# Fitting a minibinder to a DUF7480 domain

The binder covers a patch of strands and a neighbouring loop on a DUF7480 domain-containing protein from Yersiniaceae. The strands are rich in lysine and arginine, and the loop carries a tryptophan. All structures and binding effects described here are computed, not measured.

Target: MKAIILMFIFMLSGCLGDRIPWDIAEVKQSNGAVCIYSSEIGENFVFERLKIQKTGESKEFIANFTDKIYAKNRCLPMMDYQFVTNGEYNISFSVIDTYSGKRKVYAARFLDK

Starting binder, 67 residues: NPNPSFSEKKRYLFKLLLRIFRKLLAKGASKADIRELKRLWRAWRRAKDDQAASDLYYEMDKFYDSI

The predicted pose of the binder on its target:
């Protein structure tokens, strides 16, 4: 395998922090609080996994939900994550159907005000 | 529908496979790591709808964080 092919692979995988191309979650902000949700989530889905990344930083905050928290009509629990004013964030989360075990993945991007 | 297409999701999953491969090269892959990467790659080739893409993203993302 030529070194040129390896360099091409690194370029593809290490490039920009592209937006995550999952289904778009809605974002509401008021009084320093952020609510991320989707009206499409069905009644039997629970939150499963959350990732938060501040734009410009390589570190990711990762949380796996151990308690059943139904996602319908509910803001994504932020697990006490501290947003920084004027910080821009990429968030992804999964929900899992308690009956089928099938997942849905959502993404949001926002600027903390 | 403002959501990304399945083709966009599948392309992103391929980029995630490449990130997994690069991370394994850097740390040194075990036999179990190679077996899991091969399983994920086959699953990626077979993924044909949003449901498969969502399930596979979870598996790839968890594996990436574990290595």
């Amino acid at each position: 395998m030529k070194a040129i092919i390896l360099m091409f692979i690194f370029m593809l995988s290490g490039c920009l922090g592209d937006r995550i191309p999952w289904d778009i979650a809605e974002v509401k902000q008021s009084n320093g609080a952020v609510c991320i949700y989707s009206s499409e989530i069905g009644e039997n889905f629970v939150f499963e996994r959350l990732k938060i990344q501040k734009t410009g930083e390589s570190k990711e905050f990762i949380a796996n939900f151990t308690d059943k928290i139904y996602a319908k009509n509910r803001c994504l629990p932020m697990m006490d994550y501290q947003f920084v004013t004027n910080g821009e964030y990429n968030i992804s989360f999964s929900v899992i159907d308690t009956y089928s075990g099938k997942r849905k993945v959502y993404a949001a991007r926002f600027l903390d005000k | 529908n403002p959501n990304p297409s399945f083709s966009e999701k599948k392309r992103y999953l391929f980029k995630l496979l490449l990130r997994i491969f690069r991370k394994l090269l850097a740390k040194g892959a075990s036999k179990a790591d190679i077996r899991e990467l091969k399983r994920l790659w086959r699953a990626w080739r077979r993924a044909k709808d949003d449901q498969a893409a969502s399930d596979l993203y979870y598996e790839m993302d968890k594996f990436y964080d574990s290595i």

Target residues are always marked as such, and all others belong to the binder. Each variant is built on and compared with the current lead, initially the starting binder.

## The target strand and helix 3

Q: What happens with threonine in place of Leu18, which touches target Ile9 and Leu12, and leucine in place of Asp55, which hydrogen-bonds to target Arg103's backbone?

A: Predicted affinity decreases, and no reliable binding pose emerges. Losing either hydrophobic contact or the hydrogen bond could be responsible.

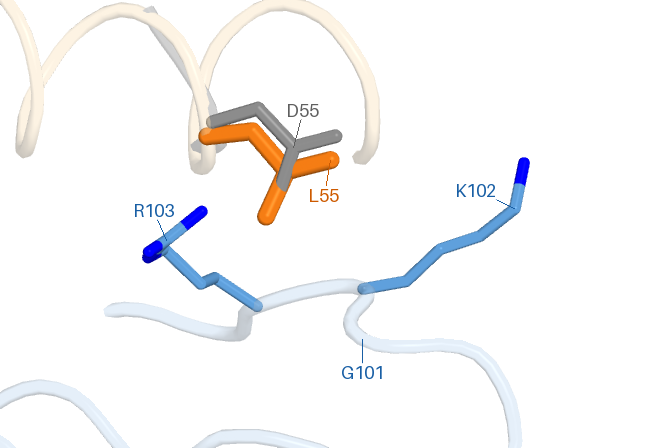
Leucine (orange) in place of Asp55 (gray), overlaid on the earlier pose beside target Gly101, Lys102 and Arg103 (blue). Dashes in these pictures mark polar contacts in a single prediction; the discussion ignores those that don't recur across predictions.

Q: Lys15 grazes target Ser13, Ser54 touches target Arg103 and Lys104, and Asp55 bonds to the target backbone. What about asparagine in place of both Lys15 and Ser54, with glutamine in place of Asp55?

A: Predicted affinity increases, making this the current lead. Asn54 hydrogen-bonds to target Val105's backbone and Gln55 to target Arg103, while Asn15 touches target Leu16. The longer amides at 54 and 55 may reach the strand better.

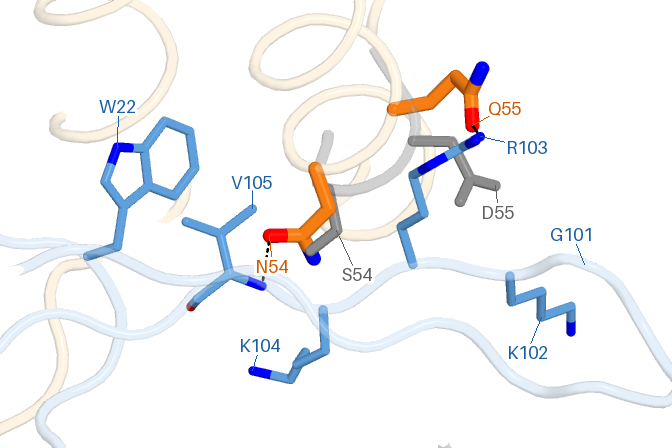
Asparagine in place of Ser54 and glutamine in place of Asp55, beside target Arg103 and Val105.

Q: What follows from glutamate in place of Ala53, which touches target Trp22, and valine in place of Asn54, bonded to target Val105?

A: Predicted affinity decreases sharply. Valine's side chain cannot hydrogen-bond, and Glu53 only grazes the tryptophan. Both changes probably loosen the fit.

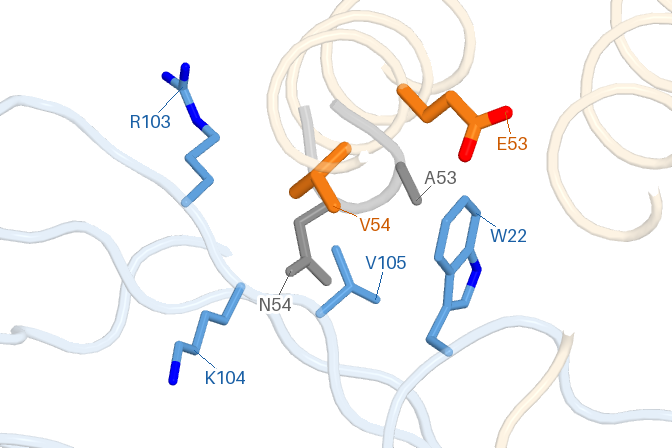
Glutamate in place of Ala53 and valine in place of Asn54, near target Trp22 and Val105.

## The target loop and charged patch

Q: Asn3 hydrogen-bonds to target Ile24's backbone, and Asp61 forms salt bridges with target Arg49 and Lys51. How does tyrosine in place of Asn3 fare with tryptophan in place of Asp61?

A: There is a large decrease in predicted affinity, with no dependable pose. Bulky rings probably replace these compact polar contacts poorly.

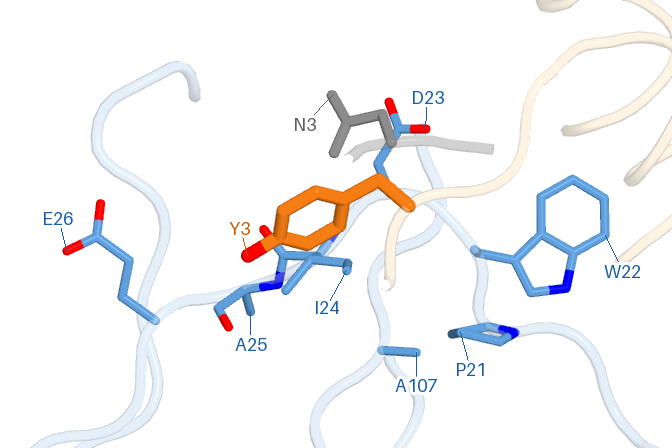
Tyrosine in place of Asn3, overlaid on the earlier pose near target Asp23 and Ile24.

Q: What about isoleucine in place of Phe14, which lacks a steady target partner, and histidine in place of Gln55, bonded to target Arg103?

A: Predicted affinity decreases. His55 keeps that bond, but Asn54 leaves target Lys104 and shifts its backbone bond from target Val105 to target Arg103. The ring may unsettle its neighbour.

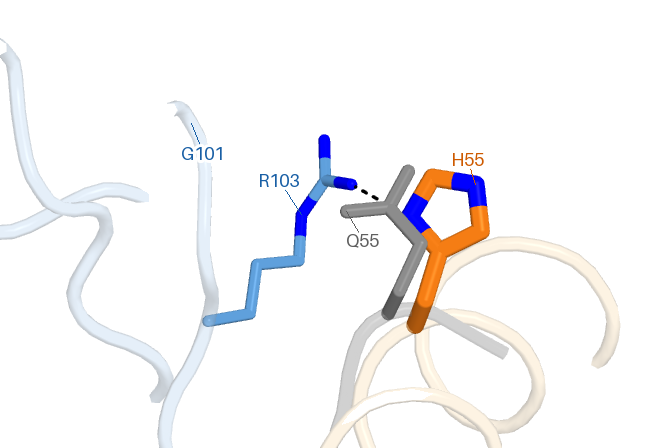
Histidine in place of Gln55, beside target Gly101 and Arg103.

Q: Phe21 grazes target Phe10, Tyr57 touches target Trp22 and Val105 and hydrogen-bonds to target Ser92, and Lys62 meets target Arg49. What comes of valine in place of Phe21, lysine in place of Tyr57 and arginine in place of Lys62?

A: Predicted affinity decreases greatly, and the pose is uncertain. Trading an aromatic ring for positive charge near a basic surface is a plausible cause.

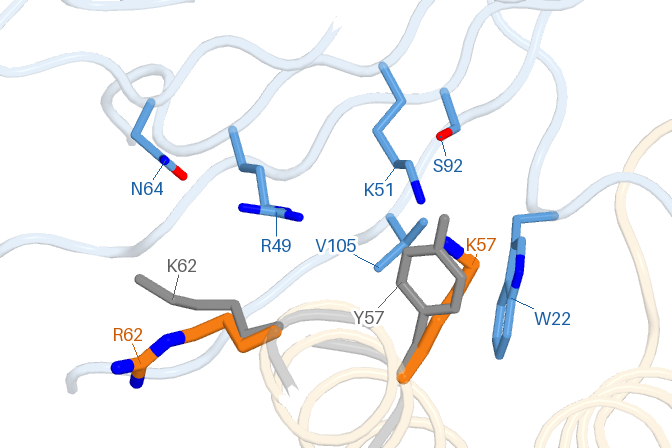
Lysine in place of Tyr57 and arginine in place of Lys62, overlaid on the earlier pose near target Trp22 and Arg49.

Q: How about threonine in place of Ala53, against target Trp22, and asparagine in place of Asp65, salt-bridged to target Arg49 and Lys51?

A: A steep decrease in predicted affinity follows, without a reliable pose. Lost charge or crowding by the branched threonine may explain it.

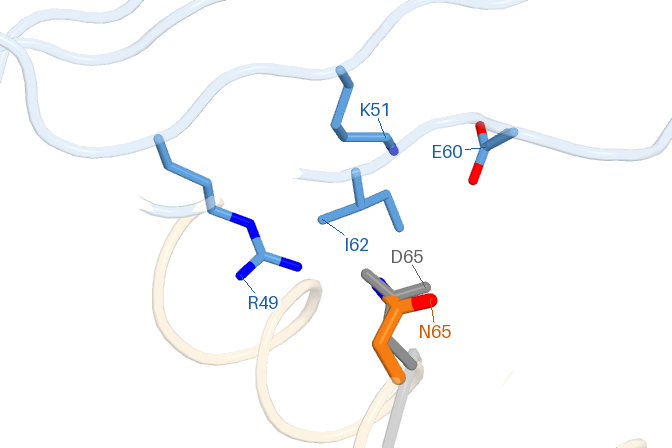
Asparagine in place of Asp65, near target Arg49 and Lys51.

## Around target Trp22

Q: What happens with leucine in place of Ala53, against target Trp22, and serine in place of Asn54, bonded to target Val105?

A: Predicted affinity decreases. Ser54 touches only target Lys104, and Leu53 meets the tryptophan while Tyr12 loses it. Serine may be too short, or leucine too bulky.

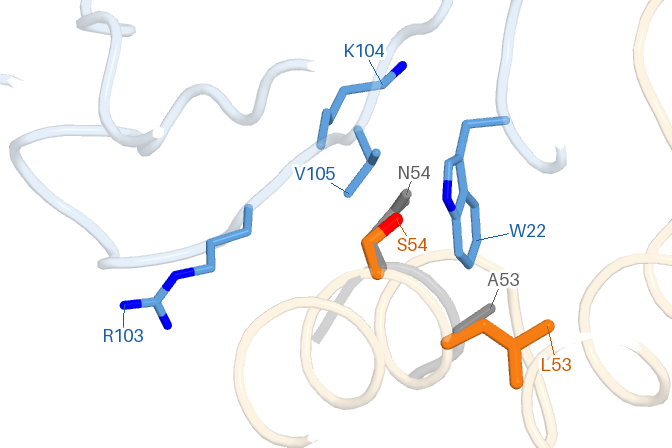
Leucine in place of Ala53 and serine in place of Asn54, near target Trp22 and Lys104.

Q: Leu13 and Tyr57 both rest against target Trp22. What about phenylalanine in place of Leu13 and isoleucine in place of Tyr57?

A: Predicted affinity decreases markedly. Ile57 keeps its packing but cannot bond to target Ser92, and positions 9, 12 and 13 lose the tryptophan. This suggests a disrupted cradle around the ring.

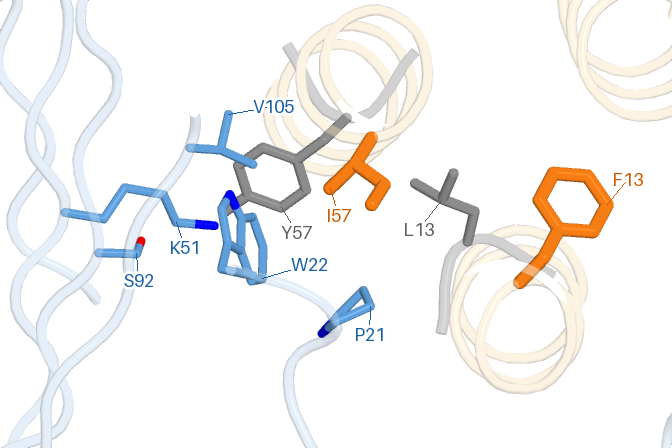
Phenylalanine in place of Leu13 and isoleucine in place of Tyr57, near target Trp22 and Ser92.

## The rim and the strand face

Q: What results from arginine in place of Asn15, which touches target Leu16, and histidine in place of Glu59, which has no steady target contact?

A: An increase in predicted affinity makes this the current lead. Arg15 forms a salt bridge with target Asp18 and touches target Cys15 and Leu16, while His59 grazes target Arg103. Arginine's reach and charge may help.

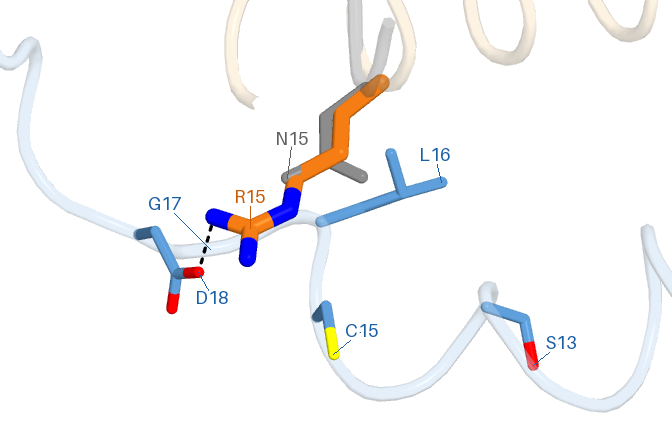
Arginine in place of Asn15, beside target Leu16 and Asp18.

Q: Gln55 hydrogen-bonds to target Gly101 and Arg103, and Tyr58 lies against target Glu48, Arg49 and Arg103. How does glutamate in place of Gln55 fare with asparagine in place of Tyr58?

A: Predicted affinity decreases sharply, leaving no convincing pose. The loss of glutamine's hydrogen-bond donor or tyrosine's broad face could account for it.

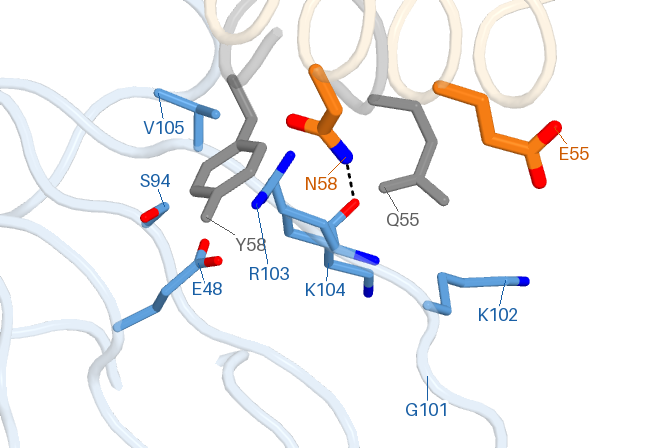
Glutamate in place of Gln55 and asparagine in place of Tyr58, near target Glu48 and Arg103.

Q: Neither Asn1 nor Leu56 steadily touches the target. What about serine in place of Asn1 and isoleucine in place of Leu56?

A: Predicted affinity increases, and both substitutions are carried forward. Neither gains a target partner, so the contacts do not explain the result.

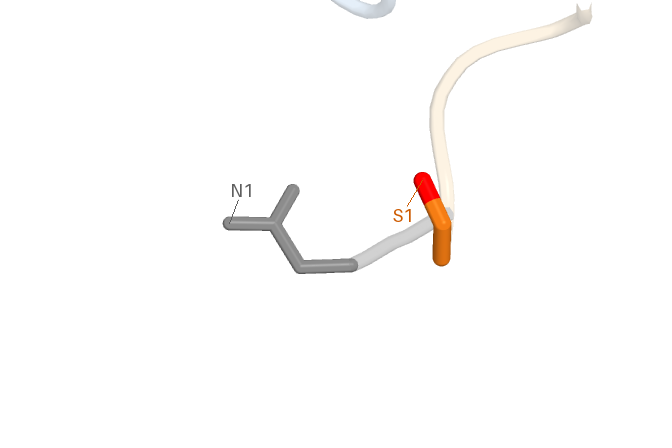
Serine in place of Asn1, with the earlier binder overlaid on the new pose.

## Where loop and strand meet

Q: Lys9 touches target Trp22 and pairs with target Asp23, while Asn54 bonds to target Val105. What follows from leucine in place of Lys9 and tyrosine in place of Asn54?

A: Predicted affinity decreases. Both newcomers touch the tryptophan, but the salt bridge, the hydrogen bond and Asn3's loop contacts vanish. Packing apparently fails to compensate.

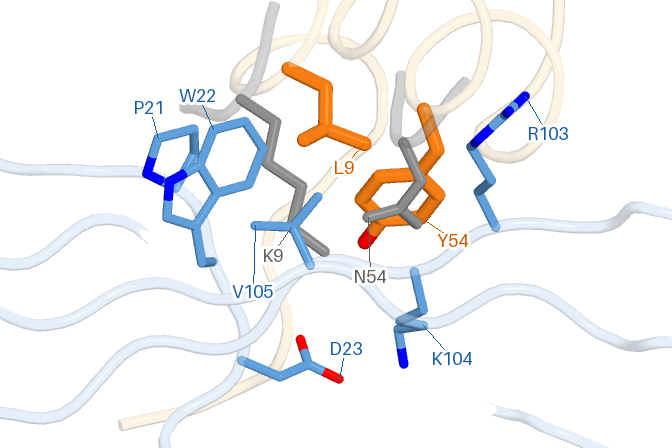
Leucine in place of Lys9 and tyrosine in place of Asn54, near target Trp22, Asp23 and Val105.

Q: How about phenylalanine in place of Arg15, now without a steady target partner, and tyrosine in place of Ala53, against target Trp22?

A: The decrease in predicted affinity is large. Phe15 reaches target Leu12 and Leu16. Tyr53 touches the tryptophan while Lys9 and Leu13 lose it, suggesting crowding.

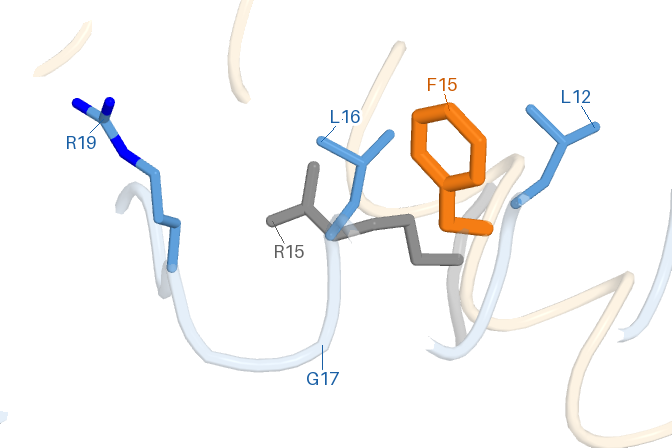
Phenylalanine in place of Arg15, beside target Leu12 and Leu16.

Q: What happens with methionine in place of Asn3, bonded to target Ile24, and phenylalanine in place of Leu25, which grazes target Phe10?

A: Predicted affinity decreases greatly. Phe25 settles against target Phe10, but Met3 merely brushes target Asp23. The lost backbone bond probably outweighs the added packing.

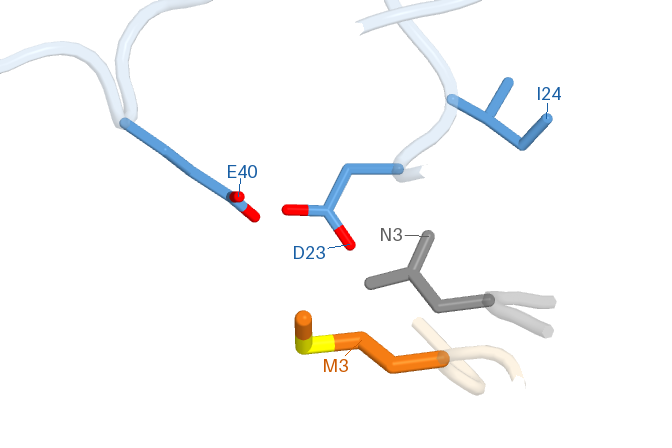
Methionine in place of Asn3, near target Asp23 and Ile24.

## Along the binder's helices

Q: What about glutamine in place of Leu25, which grazes target Phe10, and proline in place of Asp65, paired with target Arg49 and Lys51?

A: Predicted affinity decreases steeply, and no pose is trustworthy. Proline removes the charge and may distort the end of helix 3.

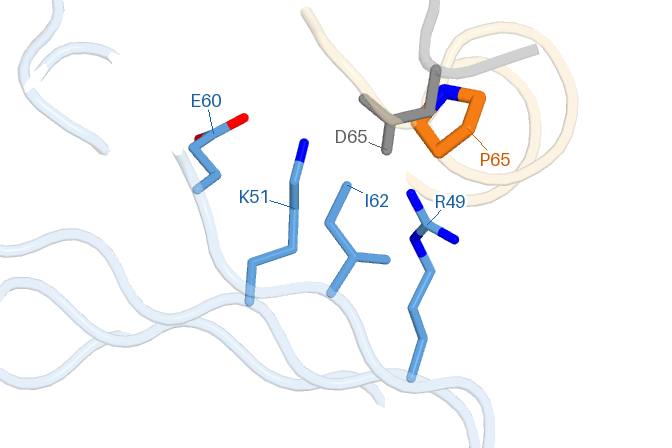
Proline in place of Asp65, overlaid on the earlier pose near target Arg49 and Lys51.

Q: What comes of leucine in place of Ala53, against target Trp22, and tryptophan in place of Asn54, bonded to target Val105?

A: A large decrease in predicted affinity comes with an uncertain pose. Leu53 costs less when paired with serine on an earlier lead, suggesting that tryptophan overfills this space.

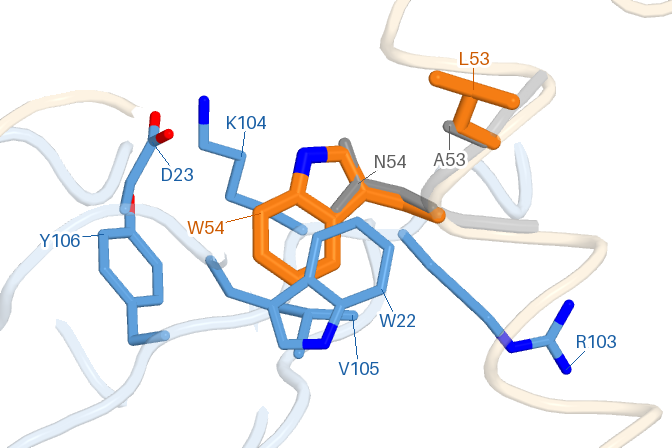
Leucine in place of Ala53 and tryptophan in place of Asn54, overlaid on the earlier pose near target Trp22 and Val105.

Q: Phe14 in helix 1 and Trp41 in helix 2 lack steady target contacts. How does arginine in place of Phe14 fare with tyrosine in place of Trp41?

A: Predicted affinity increases, and the variant becomes the current lead. Neither new residue engages the target, and Ala53 loses target Trp22, leaving the gain unexplained by contacts.

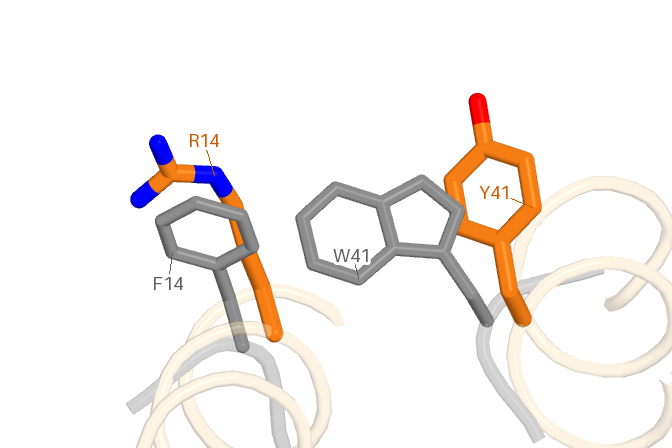
Arginine in place of Phe14 and tyrosine in place of Trp41.

## The whole interface

That variant is the best overall, with a confidently modelled interface and predicted affinity far above the starting binder's.

Final binder: SPNPSFSEKKRYLRRLLLRIFRKLLAKGASKADIRELKRLYRAWRRAKDDQAANQIYYHMDKFYDSI

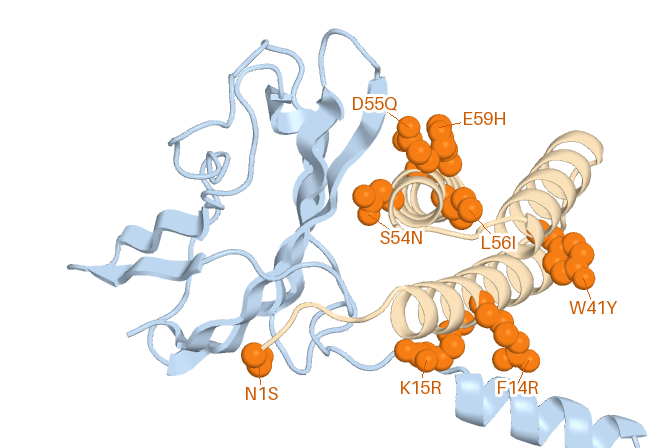
The final complex, with the target pale blue, the binder pale orange and side chains that differ from the start as orange spheres.

Because substitutions always come in groups, preferences at single positions are inferences. At the target loop, the predictions favor surrounding target Trp22 with the rings and hydrocarbon chains of Pro4, Lys9, Tyr12, Leu13 and Tyr57. They also favor a positive charge at 9 for target Asp23 and a small amide at 3 for target Ile24's backbone.

Along the strands, they favor hydrogen-bonding amides at 54 and 55, tyrosines at 57 and 58, and aspartate at 61 facing target Arg49 and Lys51. Asp65 also seems worth keeping, although in the final model it touches only target Ile62.

The predictions weigh against enlarging Ala53, placing an aromatic ring at 54, removing the tyrosine at 57 or 58, and trading polar anchors for hydrophobic bulk.